Fitting an antibody Fv to a DUF4325 domain protein

An arginine in a surface loop marks this site on a DUF4325 domain-containing protein from Gammaproteobacteria. Around it lie other basic residues and a partly hydrophobic helical patch. The structures and binding effects described here are a model's presumably reasonable estimates, and none has been measured.

Target sequence: MNSHKTIPVTTEFHPRPKGRYAKDAPGCEKSSGEVFRKQCLVPALREFDSVLVDLTGYNRYGRSFLDEAFGGLISREHFTKAELDKKLTVKHDDVESFISIINERIISAEENRLKE

Starting Fv: VH: EVKLHQSGAELVNPGASVKISCKAPGYDFDDDFPEWVKQRPGHGLEWIGEIWPIVRIINYNEKFKDKATFTADTSSNTAYMQLSSLTSDDSAVYYCAKIEDAYWGQGTTVTVSS VL: DIELTQSPSSMYASLGERVTITCKASQDIIGGSNWFQQKPGKSPKTLIYHAEDKLDGVPSRFSGSGSGQDYSLIISSLEFEDMGIYYCLQRTDKTTTFGGGTKLELK

The predicted pose of the binder on its target:
């Protein structure tokens, strides 16, 4: 009944995620936030009741990656913050600021959605 | 293609400081600012460190933690490295690079007068 | 700190020869080693990232391999323009270390 998916980013997606869009630089067609959102996040969020994204094992995530991956769930994929609060958990065992940035980008995307 | 452009060569006195800039016209670093690398004549490459200003992470090679200071101006899209208390061992070419993206600056030669 | 031992430190090779340069880390390298070429007076040029991923424009004779602690750069058939110094790299979540370099000279 309560299905769950854990996504360890560095092993299931890419060992060194970088970039916002697939077109940004060589390798971003495999490593970017746009690609992570489309290939991993959205399918998991649609298929499972809850999803844990584990960023642990890598410390060089940029704000652009995090914004496109997570803020893009609202701005690009039309989830709401209420849905994400129920379904999505993100962690990094060593770096708290990634979580703070993700939360701030989700809030910003929700505010923009509500203004439309 | 992305080109990292560094500030020009510096000739400085022992004990002084120098500040090297790195920017990429037409390319927004966004929070993925360049890393810094040292190369003395006849020596290999040494990683110095990096700054991630938005996530508030600064990573130093321990050898350089008392030598190098990194800043970034996100509004001008410019990275800086300041080298302090210069000695002859600091005479080298310094590179900024986005190592994972394969973009390297042209290098900045710092010469500390003897 | 992770130690990164690159071998050999220098070598002579003939045109057309297969060249192998190795890099051994004291612990596993996250995402595999990168490899760089540097010609005299020039900035380093990236050849390989993530152990085996070749940048566009890098000749097909270059390849990378390895996992864990052991990595290799291979030039299948040496050309004159391949002379220079080659570096491997390891990255952790917090640091980056270059190998000592391999000077490749024409025999």
């Amino acid at each position: 009944m309560n299905s769950h998916k854990t996504i360890p980013v560095t092993t299931e997606f890419h060992p060194r995620p970088k970039g916002r869009y697939a077109k940004d630089a060589p390798g971003c067609e495999k490593s970017s936030g746009e690609v992570f959102r489309k290939q991993c996040l959205v399918p998991a969020l649609r298929e499972f009741d809850s999803v844990l994204v584990d960023l642990t094992g890598y410390n060089r995530y940029g704000r652009s990656f995090l914004d496109e991956a997570f803020g893009g769930l609202i701005s690009r994929e039309h989830f709401t913050k209420a849905e994400l609060d129920k379904k999505l958990t993100v962690k990094h065992d060593d770096v708290e600021s990634f979580i703070s940035i993700i939360n701030e980008r989700i809030i910003s995307a929700e505010e923009n959605r509500l203004k439309e | 293609e992305v080109k990292l452009h560094q500030s020009g060569a510096e000739l400085v006195n022992p004990g002084a400081s120098v500040k090297i800039s790195c920017k990429a016209p037409g390319y927004d670093f966004d929070d993925d600012f360049p890393e810094w690398v040292k190369q003395r004549p006849g020596h290999g490459l040494e990683w110095i460190g990096e700054i991630w200003p938005i996530v508030r992470i600064i990573n130093y090679n321990e050898k350089f933690k008392d030598k190098a200071t990194f800043t970034a101006d996100t509004s001008s899209n410019t990275a800086y490295m300041q080298l302090s208390s210069l000695t002859s061992d600091d005479s080298a070419v310094y590179y900024c690079a986005k190592i994972e993206d394969a973009y390297w600056g042209q290098g900045t030669t710092v010469t500390v007068s003897s | 700190d992770i130690e990164l031992t690159q071998s050999p430190s220098s070598m002579y090779a003939s045109l057309g020869e297969r060249v192998t340069i190795t890099c051994k880390a004291s612990q596993d390298i996250i995402g595999g080693s990168n490899w760089f070429q540097q010609k005299p007076g020039k900035s380093p040029k990236t050849l390989i990232y993530h152990a085996e991923d070749k940048l566009d424009g890098v000749p097909s004779r270059f390849s990378g391999s390895g996992s864990g602690q052991d990595y290799s750069l291979i030039i299948s058939s040496l050309e004159f323009e391949d002379m220079g110094i080659y570096y491997c790299l390891q990255r952790t979540d917090k640091t980056t270390t270059f190998g000592g370099g391999t000077k490749l000279e024409l025999k």

Numbering runs sequentially along each chain, without antibody conventions. The arginine, target R60, initially pairs with VH E50 and lies against VH W52 and VL R91. Each candidate is built on the incumbent, the best design so far, and compared with it.

1. With VH Y103T and VL T92S, predicted affinity stays about the same. VH Y103 only grazes target A25, and threonine finds no lasting partner. VL position 92 hydrogen-bonds to target R60 through its backbone, which serine does just as threonine did. The starting design remains the incumbent.

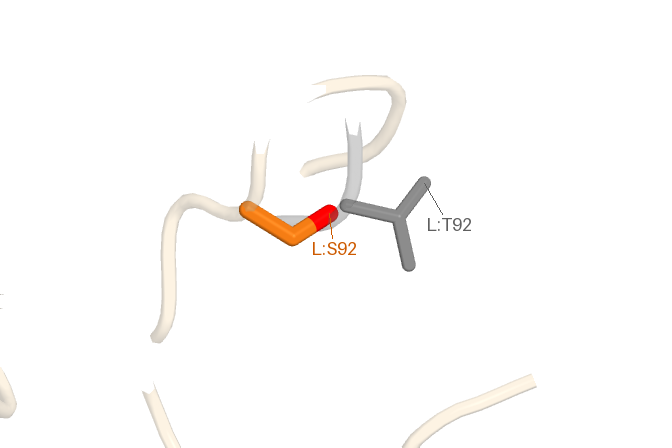
VL T92S, with no target residue near enough to draw; in the close-ups, old side chains are gray, new ones orange and target residues blue. Here and below, any dashes link polar atoms that lie close in one sampled model; the description keeps to bonds found in a majority of the models.

2. The binder carrying VH I54Y and VL K94N shows a predicted gain in affinity over the incumbent. In CDR-H2, tyrosine rests on target R63 as isoleucine did. In CDR-L3, a lysine that skims target N59 and R60 becomes an asparagine that packs against target N59 and hydrogen-bonds to it. Shedding positive charge beside an arginine may also help, though neither change is tested alone. VH D31 gains a hydrogen bond to target S64 and VH R56 a salt bridge to target E104, while contacts with target K18 fall away. Both changes are carried forward.

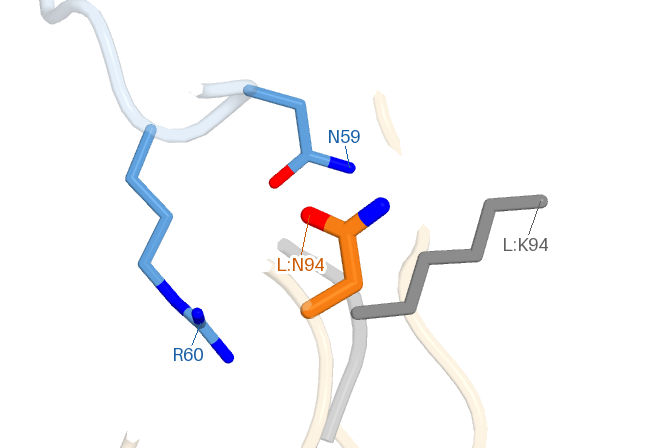
VL K94N with target N59 and R60.

3. In the variant with VH E50K and VL R91K, the modelled interaction is far weaker than in the incumbent, and no reliable binding arrangement emerges. VH E50 supplies a salt bridge to target R60. Lysine reverses that charge, while VL position 91 stays positive near target R16 and R60. Repulsion is a likely explanation, and the candidate is dropped.

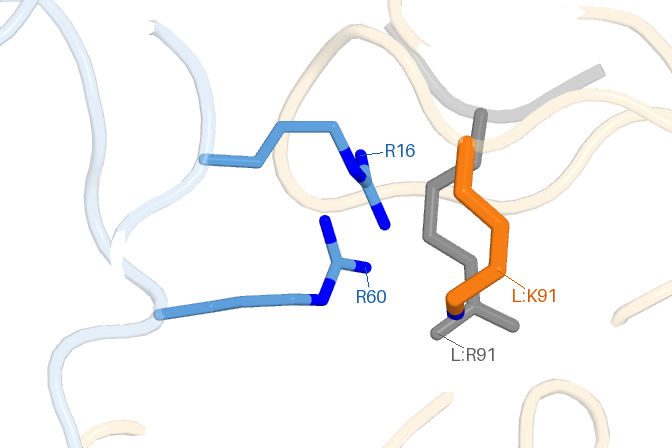
VL R91K, laid onto the earlier design's pose, with target R16 and R60.

4. Per the model, binding after VH Y54K and VH V55A moves sharply downward, and the Fv cannot be placed with confidence. In the incumbent, VH Y54 lies on target R63, and VH V55 nestles against target G62, R63, F98 and I101. Lysine would bring like charge toward the arginine, and alanine would fill less of the hydrophobic patch. Either could be responsible, and neither is kept.

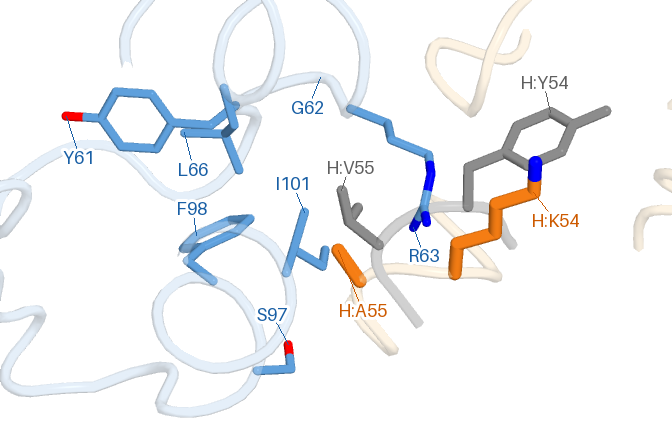
VH V55A and Y54K with target Y61, G62, R63, L66, S97, F98 and I101.

5. The pairing of VL R91Q and VL N94G is predicted to weaken the interaction. Glutamine looks well suited, since it removes a positive charge near target R16 and R60 and adds a hydrogen bond to R16. Glycine, however, gives up the packing and hydrogen bond that VL N94 makes with target N59. That loss may outweigh any benefit at VL position 91. The incumbent stands.

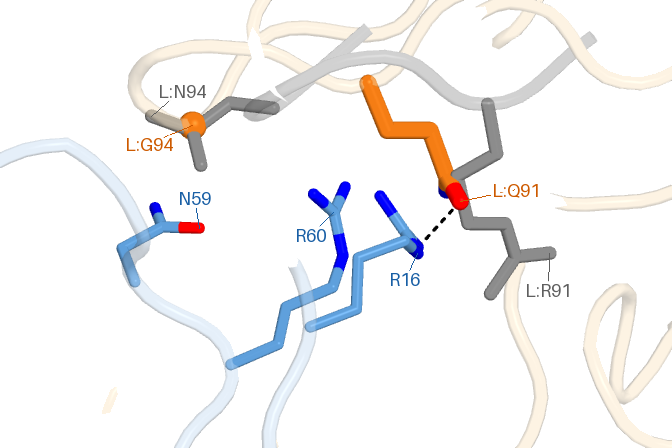
VL R91Q and N94G with target R16, N59 and R60.

6. With VH I57S and VH N59G, predicted affinity goes down. VH I57 covers target V95 and F98, and VH N59 hydrogen-bonds to the target's own N59. Neither smaller replacement holds a contact, and nearby VH W52 loses its packing on target Y61 and G62. Trimming these side chains appears to loosen CDR-H2, and both changes are discarded.

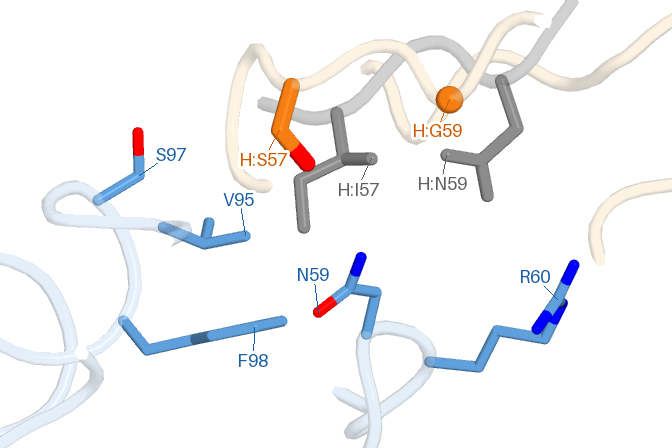
VH I57S and N59G with target N59, R60, V95, S97 and F98.

7. Compared with the incumbent, the binder carrying VL I30E and VL R91N shows a computed gain in affinity. Both new side chains have less contact than the old: glutamate merely brushes target P15, where isoleucine packed, and asparagine only skirts target R16, Y58 and R60. The benefit may be electrostatic, since the pair adds an acid and removes an arginine crowded against target R16 and R60. Target R60 gains a salt bridge from VH E35 and a backbone hydrogen bond from VL T95, although VH R56 loses its bridge to target E104. This candidate becomes the incumbent.

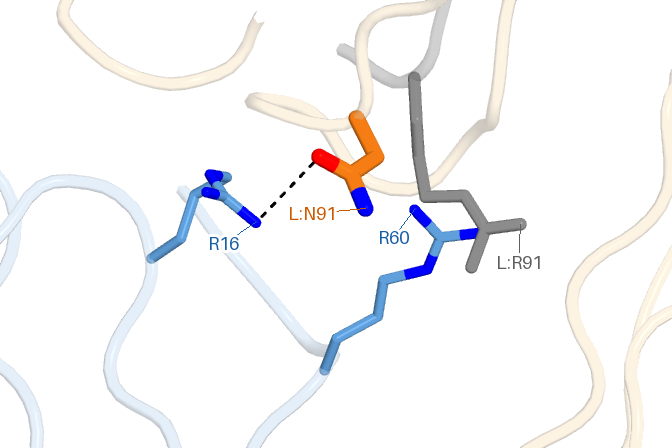
VL R91N with target R16 and R60.

8. In the variant with VH W52F and VL I29V, the predicted bond with the target is weaker than in the incumbent. Tryptophan spans target R60, Y61 and G62, whereas the smaller phenylalanine misses G62. VH D31 also loses its hold on target G62 and S64. VL position 29 has no persistent contact in either form, so suspicion falls mainly on the smaller ring. Neither change is retained.

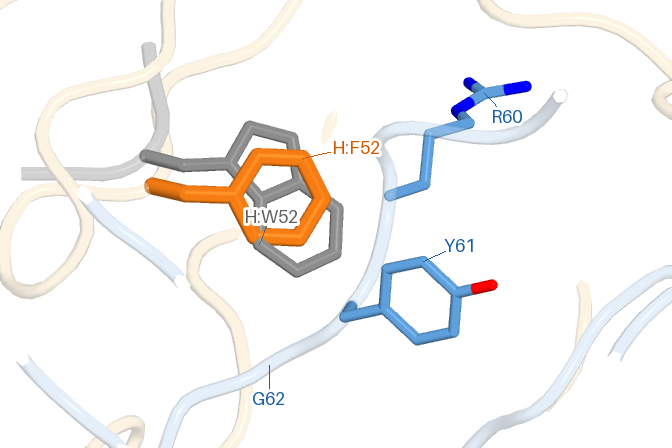
VH W52F with target R60, Y61 and G62.

9. Modelled binding after VH I57D and VL T95V falls steeply, with no dependable placement of the Fv. Aspartate would put a charge where isoleucine covers target V95 and F98, a poor match for nonpolar side chains. VL T95 bonds to target R60 through its backbone, which valine could do in principle, though it might alter the loop's shape. The incumbent is unchanged.

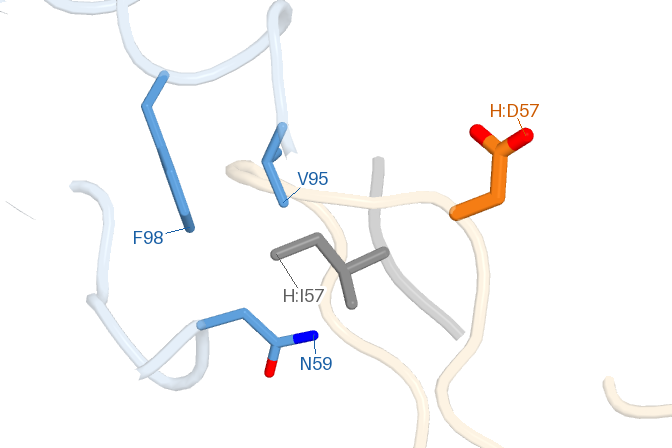
VH I57D, laid onto the earlier design's pose, with target N59, V95 and F98.

10. Together, VH R56E and VH I57L greatly weaken the predicted interaction. Glutamate loses the arginine's hydrogen bond to target S100 and may be repelled by target E104, an earlier partner of that arginine. Leucine, although hydrophobic, leaves target V95 and F98 to lie against target N59. Side-chain shape may therefore matter here as well as hydrophobicity. The candidate is set aside.

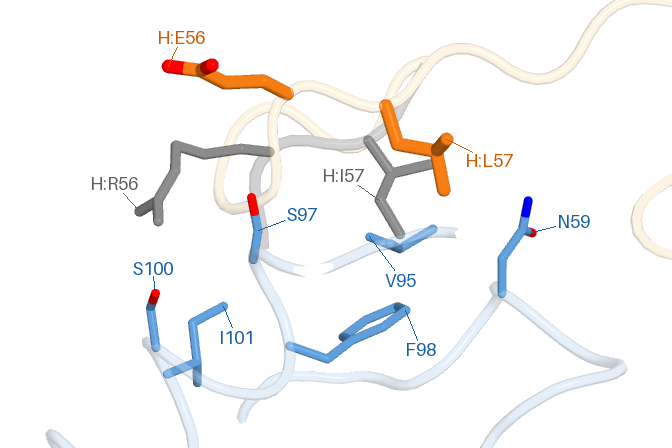
VH I57L and R56E with target N59, V95, S97, F98, S100 and I101.

11. With VH E100W and VL G32W, predicted affinity drops markedly. The original residues, in CDR-H3 and CDR-L1, touch the target only lightly. The VH tryptophan packs on target R16 and K18 and hydrogen-bonds to the backbone of target P26, while the VL tryptophan lies on target H14 and P15. These added contacts do not explain the decline. Lost negative charge or strain from the bulky rings may contribute, and neither change is kept.

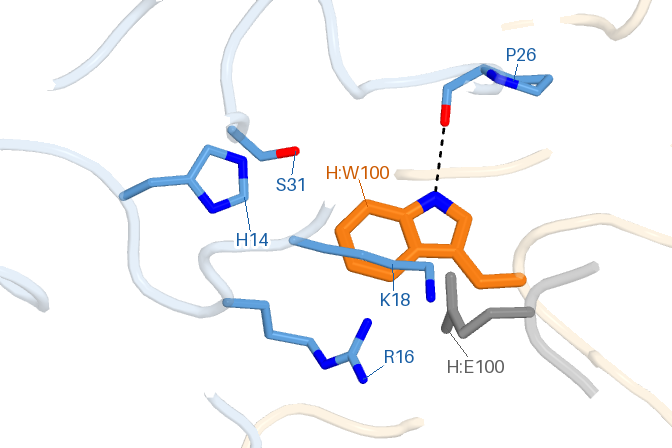
VH E100W with target H14, R16, K18, P26 and S31.

12. The binder carrying VH W52Q and VH V55F shows a large predicted loss of affinity against the incumbent. Phenylalanine extends the valine's contacts to target G62, L66 and I101. Glutamine, however, exchanges the tryptophan's broad packing on target R60, Y61 and G62 for a hydrogen bond to the backbone of target N59. VL D93 and T95 also lose their backbone bonds to target R60. The missing indole or the added bulk could be disturbing the fit, and the incumbent stays.

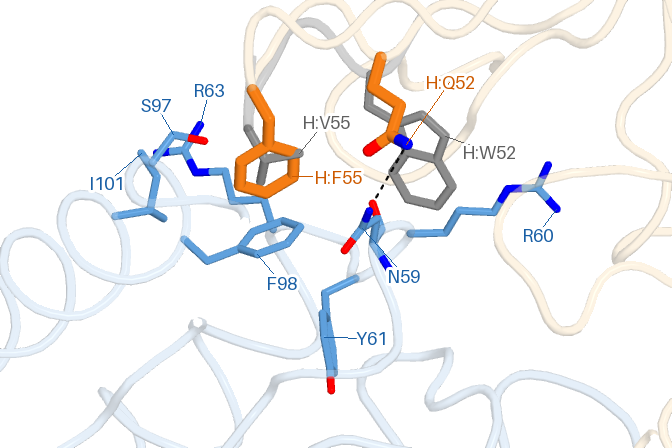
VH V55F and W52Q with target N59, R60, Y61, R63, S97, F98 and I101.

13. In the variant with VH D30T and VL D93G, the computed interaction is stronger than in the incumbent. VH D30, which initially paired with target R20 and R63, by now has no stable contact, and threonine makes none. VL position 93 keeps its backbone hydrogen bond to target R60. The contacts leave the gain unexplained, although glycine might let CDR-L3 bend more comfortably around the arginine. Both changes are carried forward.

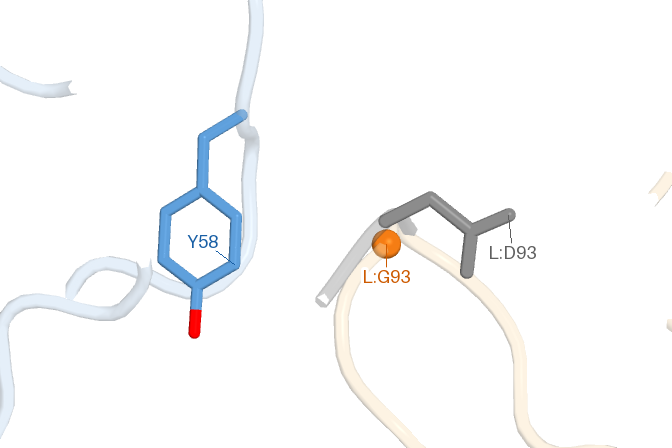
VL D93G with target Y58.

14. Per the model, binding after VL T92D and VL T96Y moves downward. Aspartate loses the threonine's packing on target R16 without forming a salt bridge. Tyrosine leans on target R60 in place of hydrogen-bonding to it, and VH W52 slips off target Y61 and G62. The larger ring may disturb the arginine's surroundings, but its effect cannot be separated from the aspartate's. The incumbent holds.

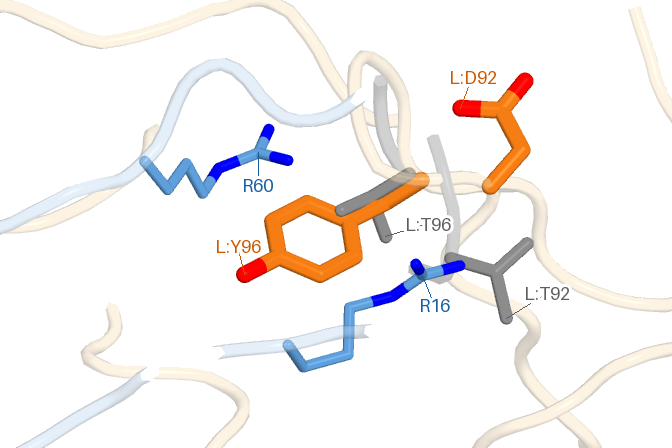
VL T92D and T96Y, with the old binder laid onto the new pose, beside target R16 and R60.

15. The combination of VH W52F and VH E100D is predicted to weaken the interaction severely. Phenylalanine keeps its packing on target R60 but loses Y61 and G62. The shorter acid switches its salt bridge from target K18 to R16 and only packs against K18. Preserving aromatic character and charge seems insufficient when reach is reduced. Both changes are discarded.

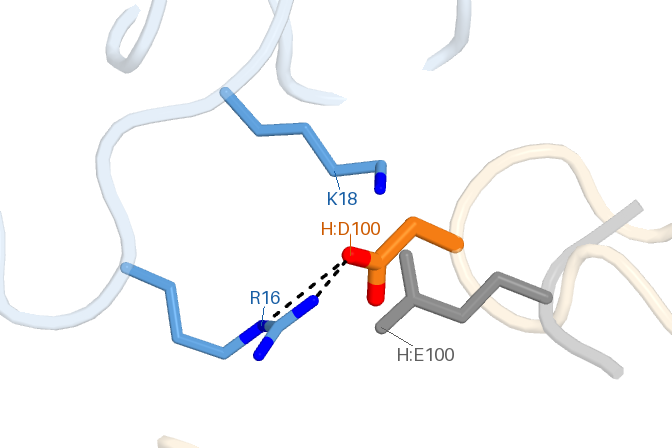
VH E100D with target R16 and K18.

The best design is candidate 13, which carries VH D30T and I54Y with VL I30E, R91N, D93G and K94N. It is predicted to bind far better than the starting Fv, and its interface is modelled with confidence.

Final Fv: VH: EVKLHQSGAELVNPGASVKISCKAPGYDFTDDFPEWVKQRPGHGLEWIGEIWPYVRIINYNEKFKDKATFTADTSSNTAYMQLSSLTSDDSAVYYCAKIEDAYWGQGTTVTVSS VL: DIELTQSPSSMYASLGERVTITCKASQDIEGGSNWFQQKPGKSPKTLIYHAEDKLDGVPSRFSGSGSGQDYSLIISSLEFEDMGIYYCLQNTGNTTTFGGGTKLELK

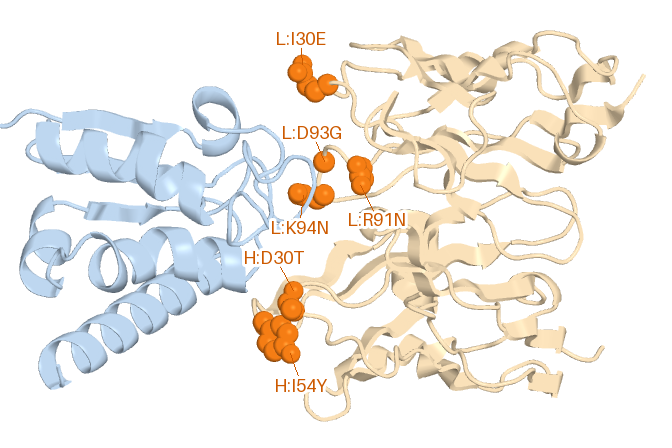
The whole final complex, with the target pale blue, the binder pale orange and side chains that differ from the start as orange spheres.

Because the changes come in pairs, preferences at single positions remain inferences. The predictions favor enclosing target R60 with an acid at VH 50, tryptophan at VH 52, a small hydroxyl side chain at VL 96 and hydrogen bonds from the CDR-L3 backbone. In that loop they favor neutral asparagine at VL 91 and glycine at VL 93. Asparagines at VL 94 and VH 59 suit target N59.

On the helical side, the favored design sets branched hydrophobic residues, VH V55 and I57, against target F98 and V95. VH Y54 lies on target R63, VH D31 bonds to target S64, and VH R56 reaches target S100. At the basic edge, glutamate at VH 100 pairs with target K18, and VL T92 rests on target R16.

The predictions argue against positive charge beside the target's arginines, polar residues over its hydrophobic patch, a smaller side chain at VH 52, and bulky rings that add contact at the possible expense of the fit around target R60.